User: Which surface of the archaeal HTH arsR-type domain-containing protein does this 94-residue minibinder cover?

Target: MEEETNLVKFFGDNPFVRILDSLIDNIGEDYSKKEIQELAGISKASLFSHWAKLEGLNLVKVTRVFGKTKLFTLNTKSQLIKDILKFEARMIEETIPKETISVKA

Starting binder: MEKVKKTKERIEELAEKIDEYIKEIIELAKKRGGSSNQYVKKPIKRLIMIAILIEESVSSVRGENDEEEIESIEDLLEDLLEMLERIIERLRNQ

Here is the predicted structure of the unmutated complex.
Amino acid sequence: MEEETNLVKFFGDNPFVRILDSLIDNIGEDYSKKEIQELAGISKASLFSHWAKLEGLNLVKVTRVFGKTKLFTLNTKSQLIKDILKFEARMIEETIPKETISVKA
Amino acid sequence: MEKVKKTKERIEELAEKIDEYIKEIIELAKKRGGSSNQYVKKPIKRLIMIAILIEESVSSVRGENDEEEIESIEDLLEDLLEMLERIIERLRNQ
């Protein structure tokens, strides 16, 4: 798909990257795992197989708990998240035409 | 202590400049958009979301006492601001 984000293009189109990509695109809310599954467009099995790594790397955080249901959001305190965000911002910068013909002569 | 306070004050200044640059980028993208602006709008929209997420760090800094964490946030905002400046210049020259 020509509409992939730079994050997906660089790291690959897989469930782990899709979860991160979706959370970046859907700021301001917290979500259950099921909602994150739906946002990312991945199977329940894929969510389960990758979720422990997301939590283990501190990429998501619990914001609210309703009974047994936890709601999550992107963990912006995580240095890995900050590094990922900075990296994608740099990739976006590189996609914007520099326009400048060399005029330093 | 005083170092942490000065760094937090700098972070607030950087966040204000980032907000100003985001507004400028939005206005420039609208002017460059014309009828076929999706190729410019989509990367800019994503960049704005990224900038907002990065600025969330400012809110968490107020309760943070880890000097390294706070300095890491300052560095991140400085890098973002420099990227936004370059993007503004490119958009103005198109």
């Amino acid at each position: 798909m020509e509409e992939e984000t730079n994050l997906v293009k660089f790291f690959g189109d897989n469930p782990f990257v899709r979860i991160l990509d979706s959370l970046i695109d859907n700021i301001g809310e917290d979500y259950s795992k099921k909602e994150i599954q739906e946002l990312a467009g991945i199977s329940k099995a894929s969510l389960f197989s990758h979720w422990a790594k997301l939590e283990g790397l501190n990429l998501v955080k619990v914001t609210r708990v309703f009974g047994k249901t936890k709601l999550f959001t992107l963990n912006t305190k995580s240095q890995l998240i900050k590094d990922i965000l900075k990296f994608e911002a740099r990739m976006i910068e590189e996609t914007i035409p520099k326009e400048t013909i060399s005029v330093k002569a | 202590m005083e170092k942490v306070k000065k760094t937090k004050e700098r972070i607030e200044e950087l966040a204000e400049k980032i907000d100003e640059y985001i507004k400028e980028i939005i206005e420039l993208a609208k002017k460059r958009g014309g009828s076929s602006n999706q190729y410019v709008k989509k990367p800019i929209k994503r960049l704005i979301m990224i900038a907002i997420l990065i600025e969330e760090s400012v809110s968490s800094v107020r309760g943070e006492n880890d000097e390294e964490e706070i300095e890491s946030i300052e560095d991140l905002l400085e890098d973002l601001l420099e990227m936004l400046e370059r993007i503004i210049e490119r958009l103005r020259n198109q």

Expert: It covers the target's helix from Gln79 to Glu94 and a neighboring patch around Asp21, Ile24, Asp25 and Ile27, where hydrophobic side chains lie among charged ones. The binder's second and third helices make most of the contacts. All structures and effects on binding here are computed, not measured.

User: What does L47Q+E56L+L76E do?

Expert: Predicted affinity falls far below the starting design's. The binder's Leu47 originally rests on target Ala89 and Ile92, and its Leu76 on target Lys82 and Lys86. Making both polar may sacrifice hydrophobic contact, but without a reliable pose the cause stays uncertain.

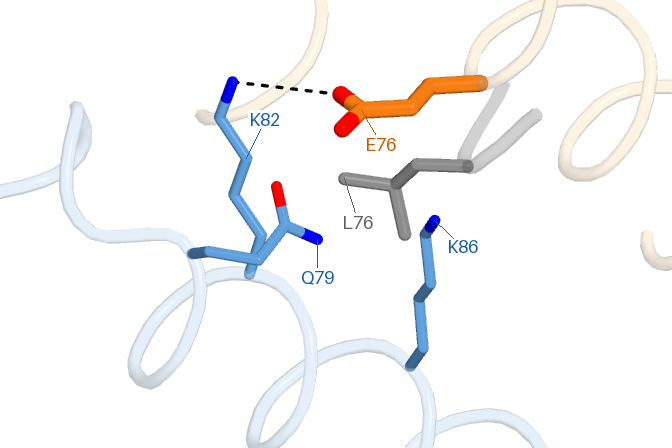
L76E near target Gln79, Lys82 and Lys86, with the old side chain gray, the new one orange and target residues blue. Dashes in these pictures mark polar contacts in a single prediction; a bond that most other predictions lack is treated as absent in the text.

User: And M49Y+D75S?

Expert: This mutant scores above the start and becomes the best design so far. The binder's Tyr49 lies against target Asp25 and Ile27, as methionine did, perhaps covering them more fully with its ring. Position 75 has no lasting target contact either way, though neither replacement is tested alone.

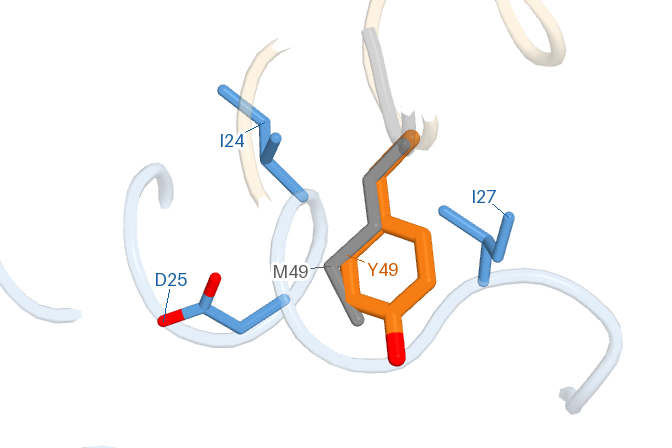
M49Y beside target Ile24, Asp25 and Ile27.

User: What about adding R46F+Y49R?

Expert: It is predicted to bind much more weakly. The binder's Arg46 forms salt bridges with target Asp21, Asp25 and Glu88. Phenylalanine cannot, and settles against target Leu85, Glu88, Ala89 and Ile92 as the pose shifts. The binder's new Arg49 pairs with target Asp25, apparently too little compensation.

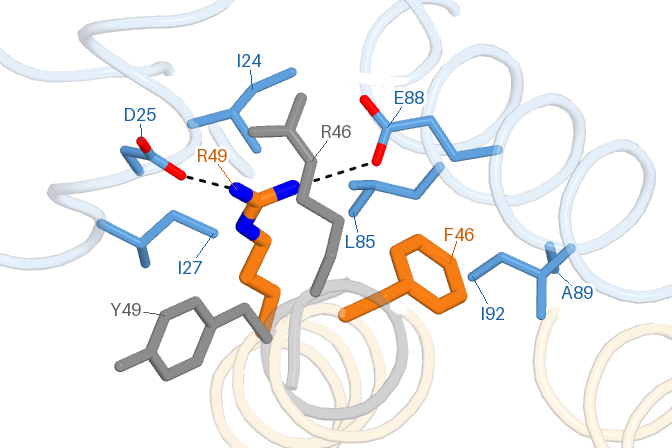
R46F+Y49R with target Ile24, Asp25, Ile27 and Leu85 to Ile92.

User: How does L53F+E69G+R86H fare?

Expert: It scores far below the best design so far. The binder's Leu53 nestles among target Ile24, Ile27, Leu74, Thr76 and Leu85, while phenylalanine loses Ile24 and Leu74, suggesting a poorer fit. The other replacements remove salt bridges to target Lys82 and Glu93, so the cost may be shared.

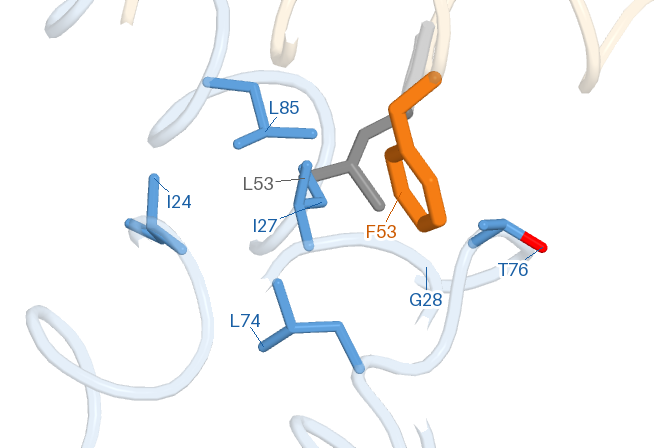
L53F among target Ile24, Ile27, Gly28, Leu74, Thr76 and Leu85.

User: What happens with L76D+M83V+N93Q?

Expert: Predicted affinity rises, and all three replacements carry forward. The binder's Asp76 forms salt bridges with target Lys82 and Lys86 and a hydrogen bond with target Gln79, plausibly outweighing repulsion from target Asp83. Its smaller Val83 keeps target Ala89 and Arg90, and its Gln93 reaches target Glu99. Their separate contributions are unknown.

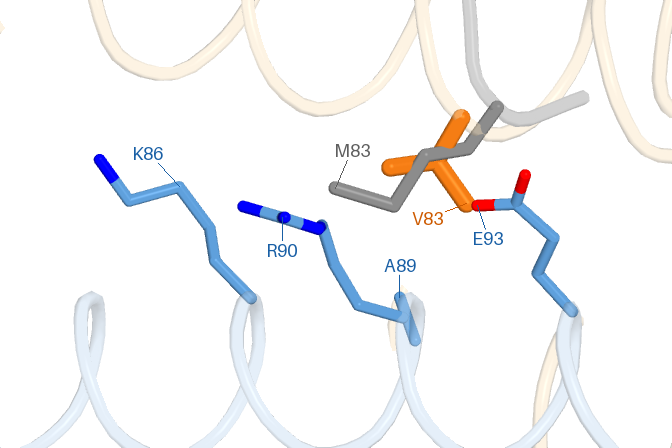
M83V near target Lys86, Ala89, Arg90 and Glu93.

User: And R46F+R86Q on that background?

Expert: The pair is expected to reduce affinity sharply. No dependable pose emerges, but neither new side chain can form the arginines' salt bridges: to target Asp21, Asp25 and Glu88 from binder position 46, and to target Glu93 from position 86.

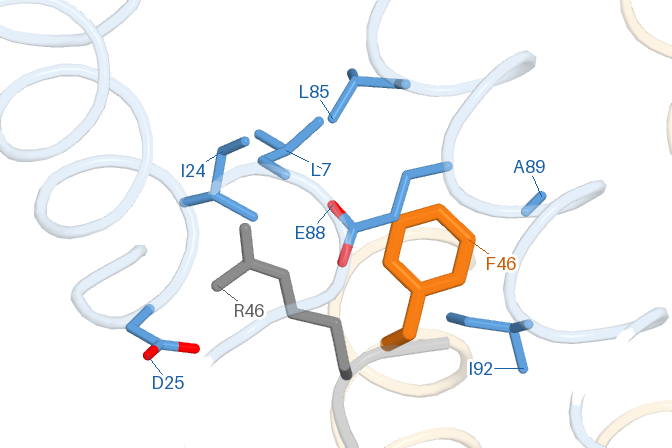
R46F laid onto the earlier design's pose, near target Ile24, Asp25, Glu88 and Ile92.

User: What about R86N+Q93A?

Expert: Predicted affinity is essentially unchanged, so neither is kept. The binder's Asn86 trades the salt bridge to target Glu93 for a hydrogen bond and removes a positive charge near target Arg90, effects that may cancel. Its Ala93 makes a backbone hydrogen bond to target Thr100. This points to position 46 as the previous mutant's likelier problem.

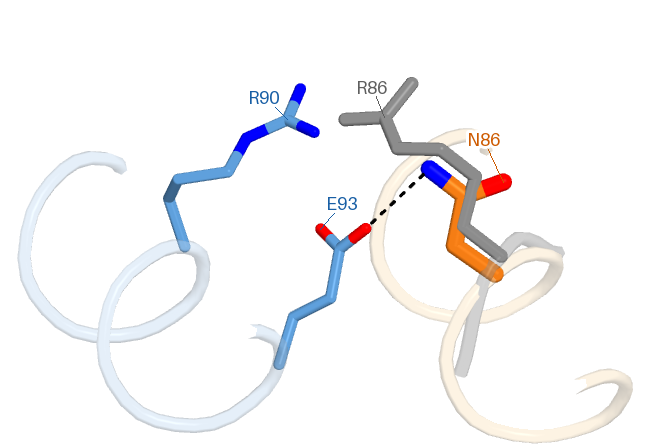
R86N beside target Arg90 and Glu93.

User: How does L47F+L53I compare?

Expert: Predicted affinity is much lower. The binder's Phe47 still touches target Ala89 and Ile92, but its Ile53 misses target Leu74, and neighboring contacts with target Ile27 and Ala89 disappear. Both replacements are hydrophobic, so shape probably matters: one adds bulk, and the other branches closer to the backbone.

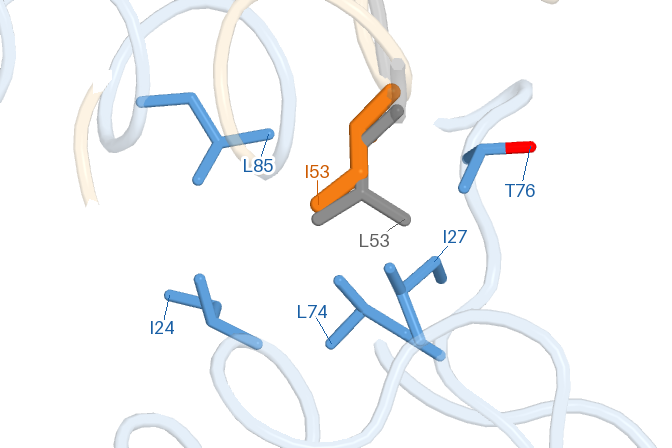
L53I among target Ile24, Ile27, Leu74, Thr76 and Leu85.

User: And V83I+R86K?

Expert: It scores about level with the best design so far, which stays. The binder's Ile83 meets target Ala89 and Arg90 just as valine does. Its Lys86 touches target Glu93 without a salt bridge, again suggesting that bridge is dispensable.

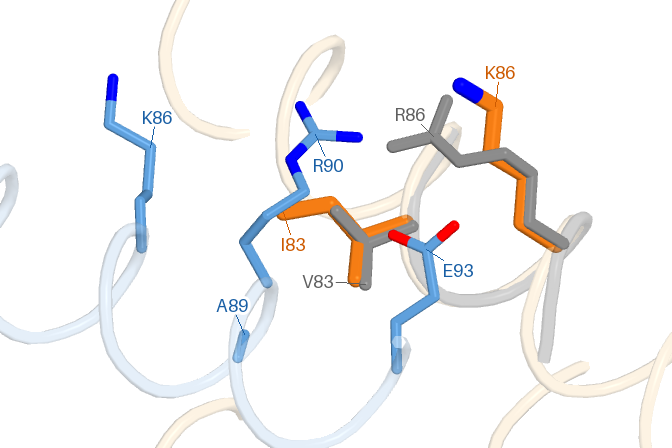
V83I+R86K near target Lys86, Ala89, Arg90 and Glu93.

User: What does S36V+Y49S do?

Expert: The mutant is predicted to bind more weakly. The binder's Ser49 hydrogen-bonds to the backbone of target Ile24 and keeps Ile27, but loses Asp25, probably because it is too short. Binder position 36 has no consistent target contact, making 49 the likelier cause.

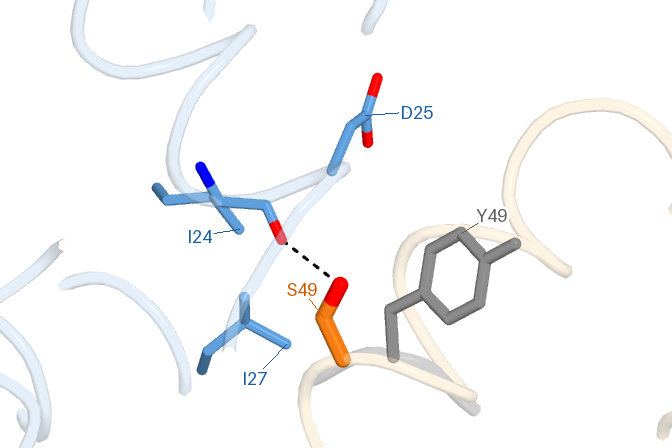
Y49S beside target Ile24, Asp25 and Ile27.

User: What about R46W+Q93W?

Expert: Predicted affinity falls steeply. The pose is too uncertain to read new contacts, but tryptophan at binder position 46 offers no charge to target Asp21, Asp25 and Glu88. The effect of replacing the glutamine beside target Glu99 cannot be separated from that.

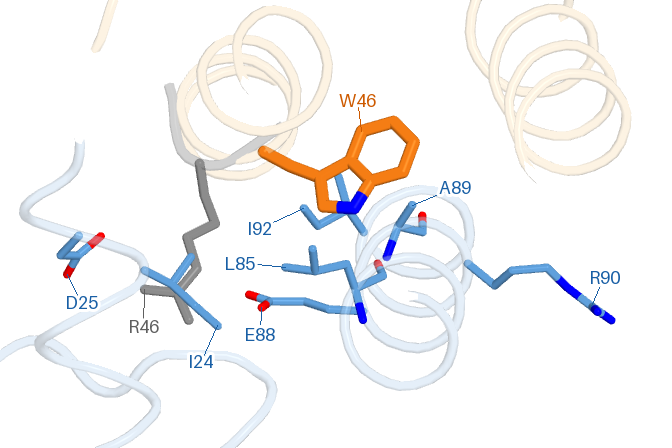
R46W laid onto the earlier design's pose, near target Ile24, Asp25, Glu88 and Ile92.

User: How does P43K+L53F fare?

Expert: It scores below the best design so far. The binder's Phe53 again loses target Ile24, this time reaching toward target Asn75, Ile81 and Lys82, while two neighbors lose target Ile27. The ring may crowd the site. The binder's Lys43 hydrogen-bonds to target Asn6 but brings its positive charge near target Lys9.

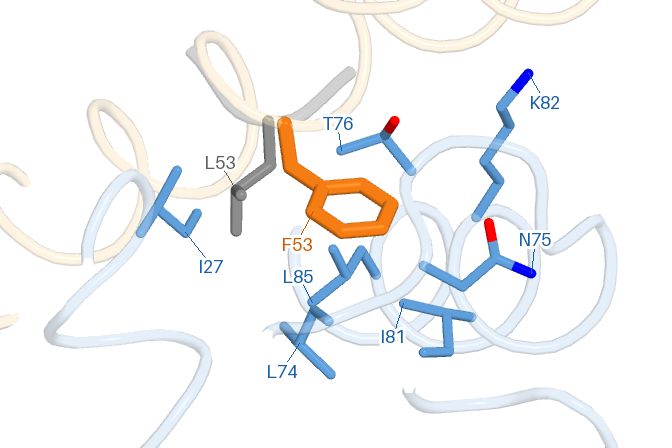
L53F with target Ile27, Leu74, Asn75, Thr76, Ile81, Lys82 and Leu85.

User: And R46K+R86Q?

Expert: This is expected to reduce affinity greatly. The binder's Lys46 keeps salt bridges to target Asp25 and Glu88 but loses Asp21, Thr5 and Ile24. Since binder position 86 tolerates asparagine and lysine, the likelier explanation is that position 46 needs arginine's broad guanidinium group to span all three acids.

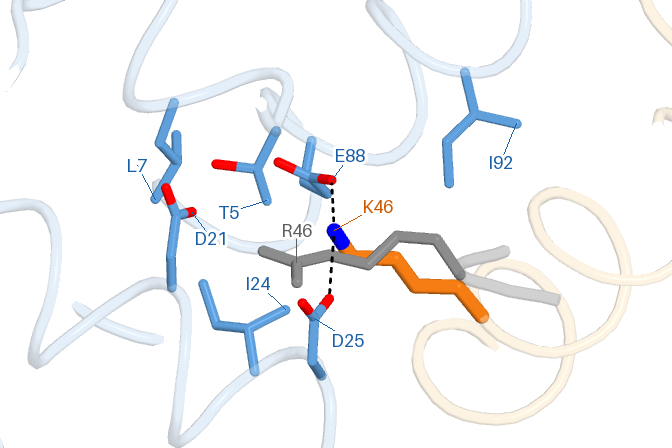
R46K with target Thr5, Leu7, Asp21, Ile24, Asp25, Glu88 and Ile92.

User: What happens with I87R+Q93H?

Expert: Predicted affinity is far lower. The binder's Ile87 rests on target Glu93 and Ile96, and a charged arginine may suit Ile96 poorly. With no trustworthy pose and a second replacement present, that remains a guess.

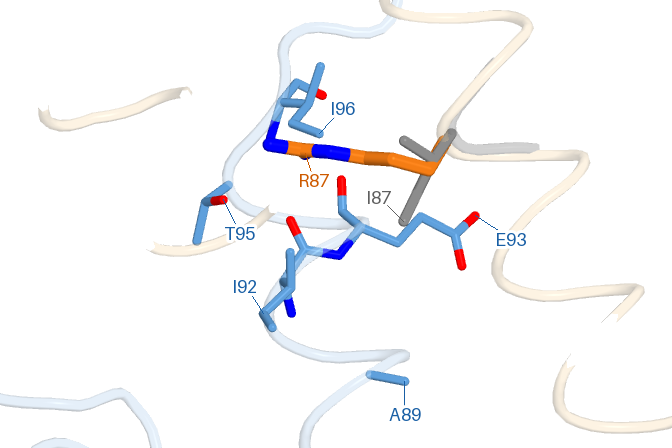
I87R laid onto the earlier design's pose, near target Ala89, Ile92, Glu93, Thr95 and Ile96.

User: What about I50L+E56D?

Expert: The mutant is predicted to bind far more weakly. The binder's Ile50 sits on target Leu85, Glu88 and Ala89, whereas leucine touches Leu85 and Lys86. Its shorter Asp56 loses glutamate's hydrogen bond to target Thr76, and its Leu53 slips off target Ile24. Even small changes in branching or reach seem to unsettle this helix.

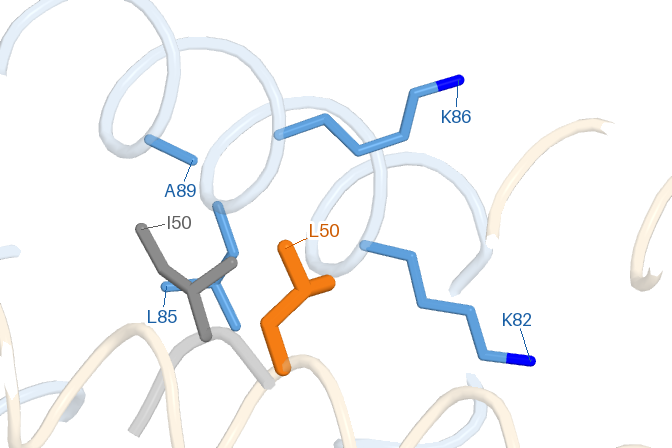
I50L near target Lys82, Leu85, Lys86 and Ala89, with the old binder laid onto the new pose.

User: And K42M+Y49K?

Expert: Predicted affinity rises, and both replacements are kept. The binder's Lys49 retains contact with target Asp25 and Ile27 and adds a salt bridge and a hydrogen bond to Asp25, the latter through that residue's backbone. Its Met42 gives up a salt bridge to target Glu3 for hydrophobic contact with target Ile96. Either could drive the gain.

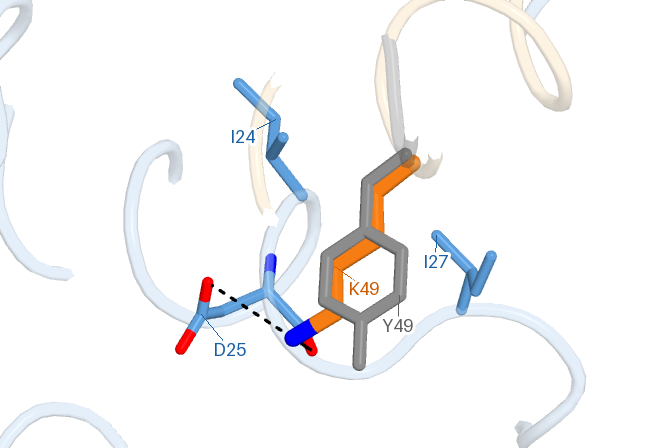
Y49K beside target Ile24, Asp25 and Ile27.

User: Which design is best overall?

Expert: That last mutant, which carries K42M+M49K+D75S+L76D+M83V+N93Q relative to the start. Its predicted affinity is far higher than the starting design's, and its interface is modelled with confidence.

Final binder: MEKVKKTKERIEELAEKIDEYIKEIIELAKKRGGSSNQYVKMPIKRLIKIAILIEESVSSVRGENDEEEIESIESDLEDLLEVLERIIERLRQQ

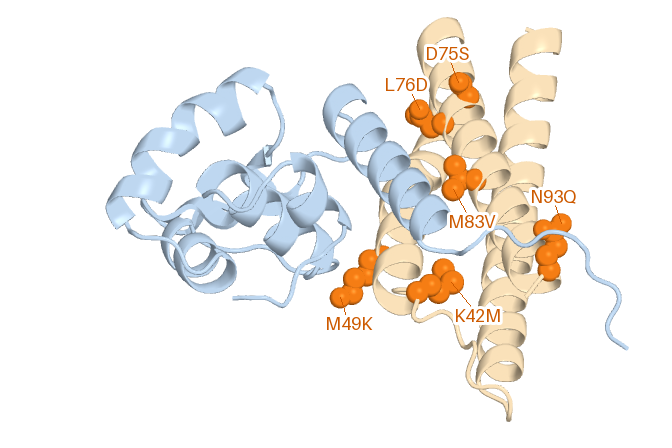
The final complex, with the target pale blue, the binder pale orange and side chains that differ from the start as orange spheres.

User: So what does this target want from a binder?

Expert: The predictions favor arginine at binder position 46, facing target Asp21, Asp25 and Glu88, and a long side chain such as lysine at 49, across target Asp25 and Ile27. They favor the binder's Leu47, Ile50 and Leu53 on the hydrophobic surface formed by target Ile24, Leu74, Leu85, Ala89 and Ile92, with its Glu56 reaching target Thr76.

Toward the edges, they favor the binder's Met42 and Ile87 against target Ile96, and its Asp76 beside target Lys82 and Lys86, although a mutant containing glutamate there scores poorly. Binder position 83 accepts valine or isoleucine, and 86 tolerates several polar side chains.

They disfavor aromatics or lysine at binder position 46, serine at 49, arginine at 87, and reshaping 47, 50 or 53. Every mutant combines replacements, so each of these preferences is an inference.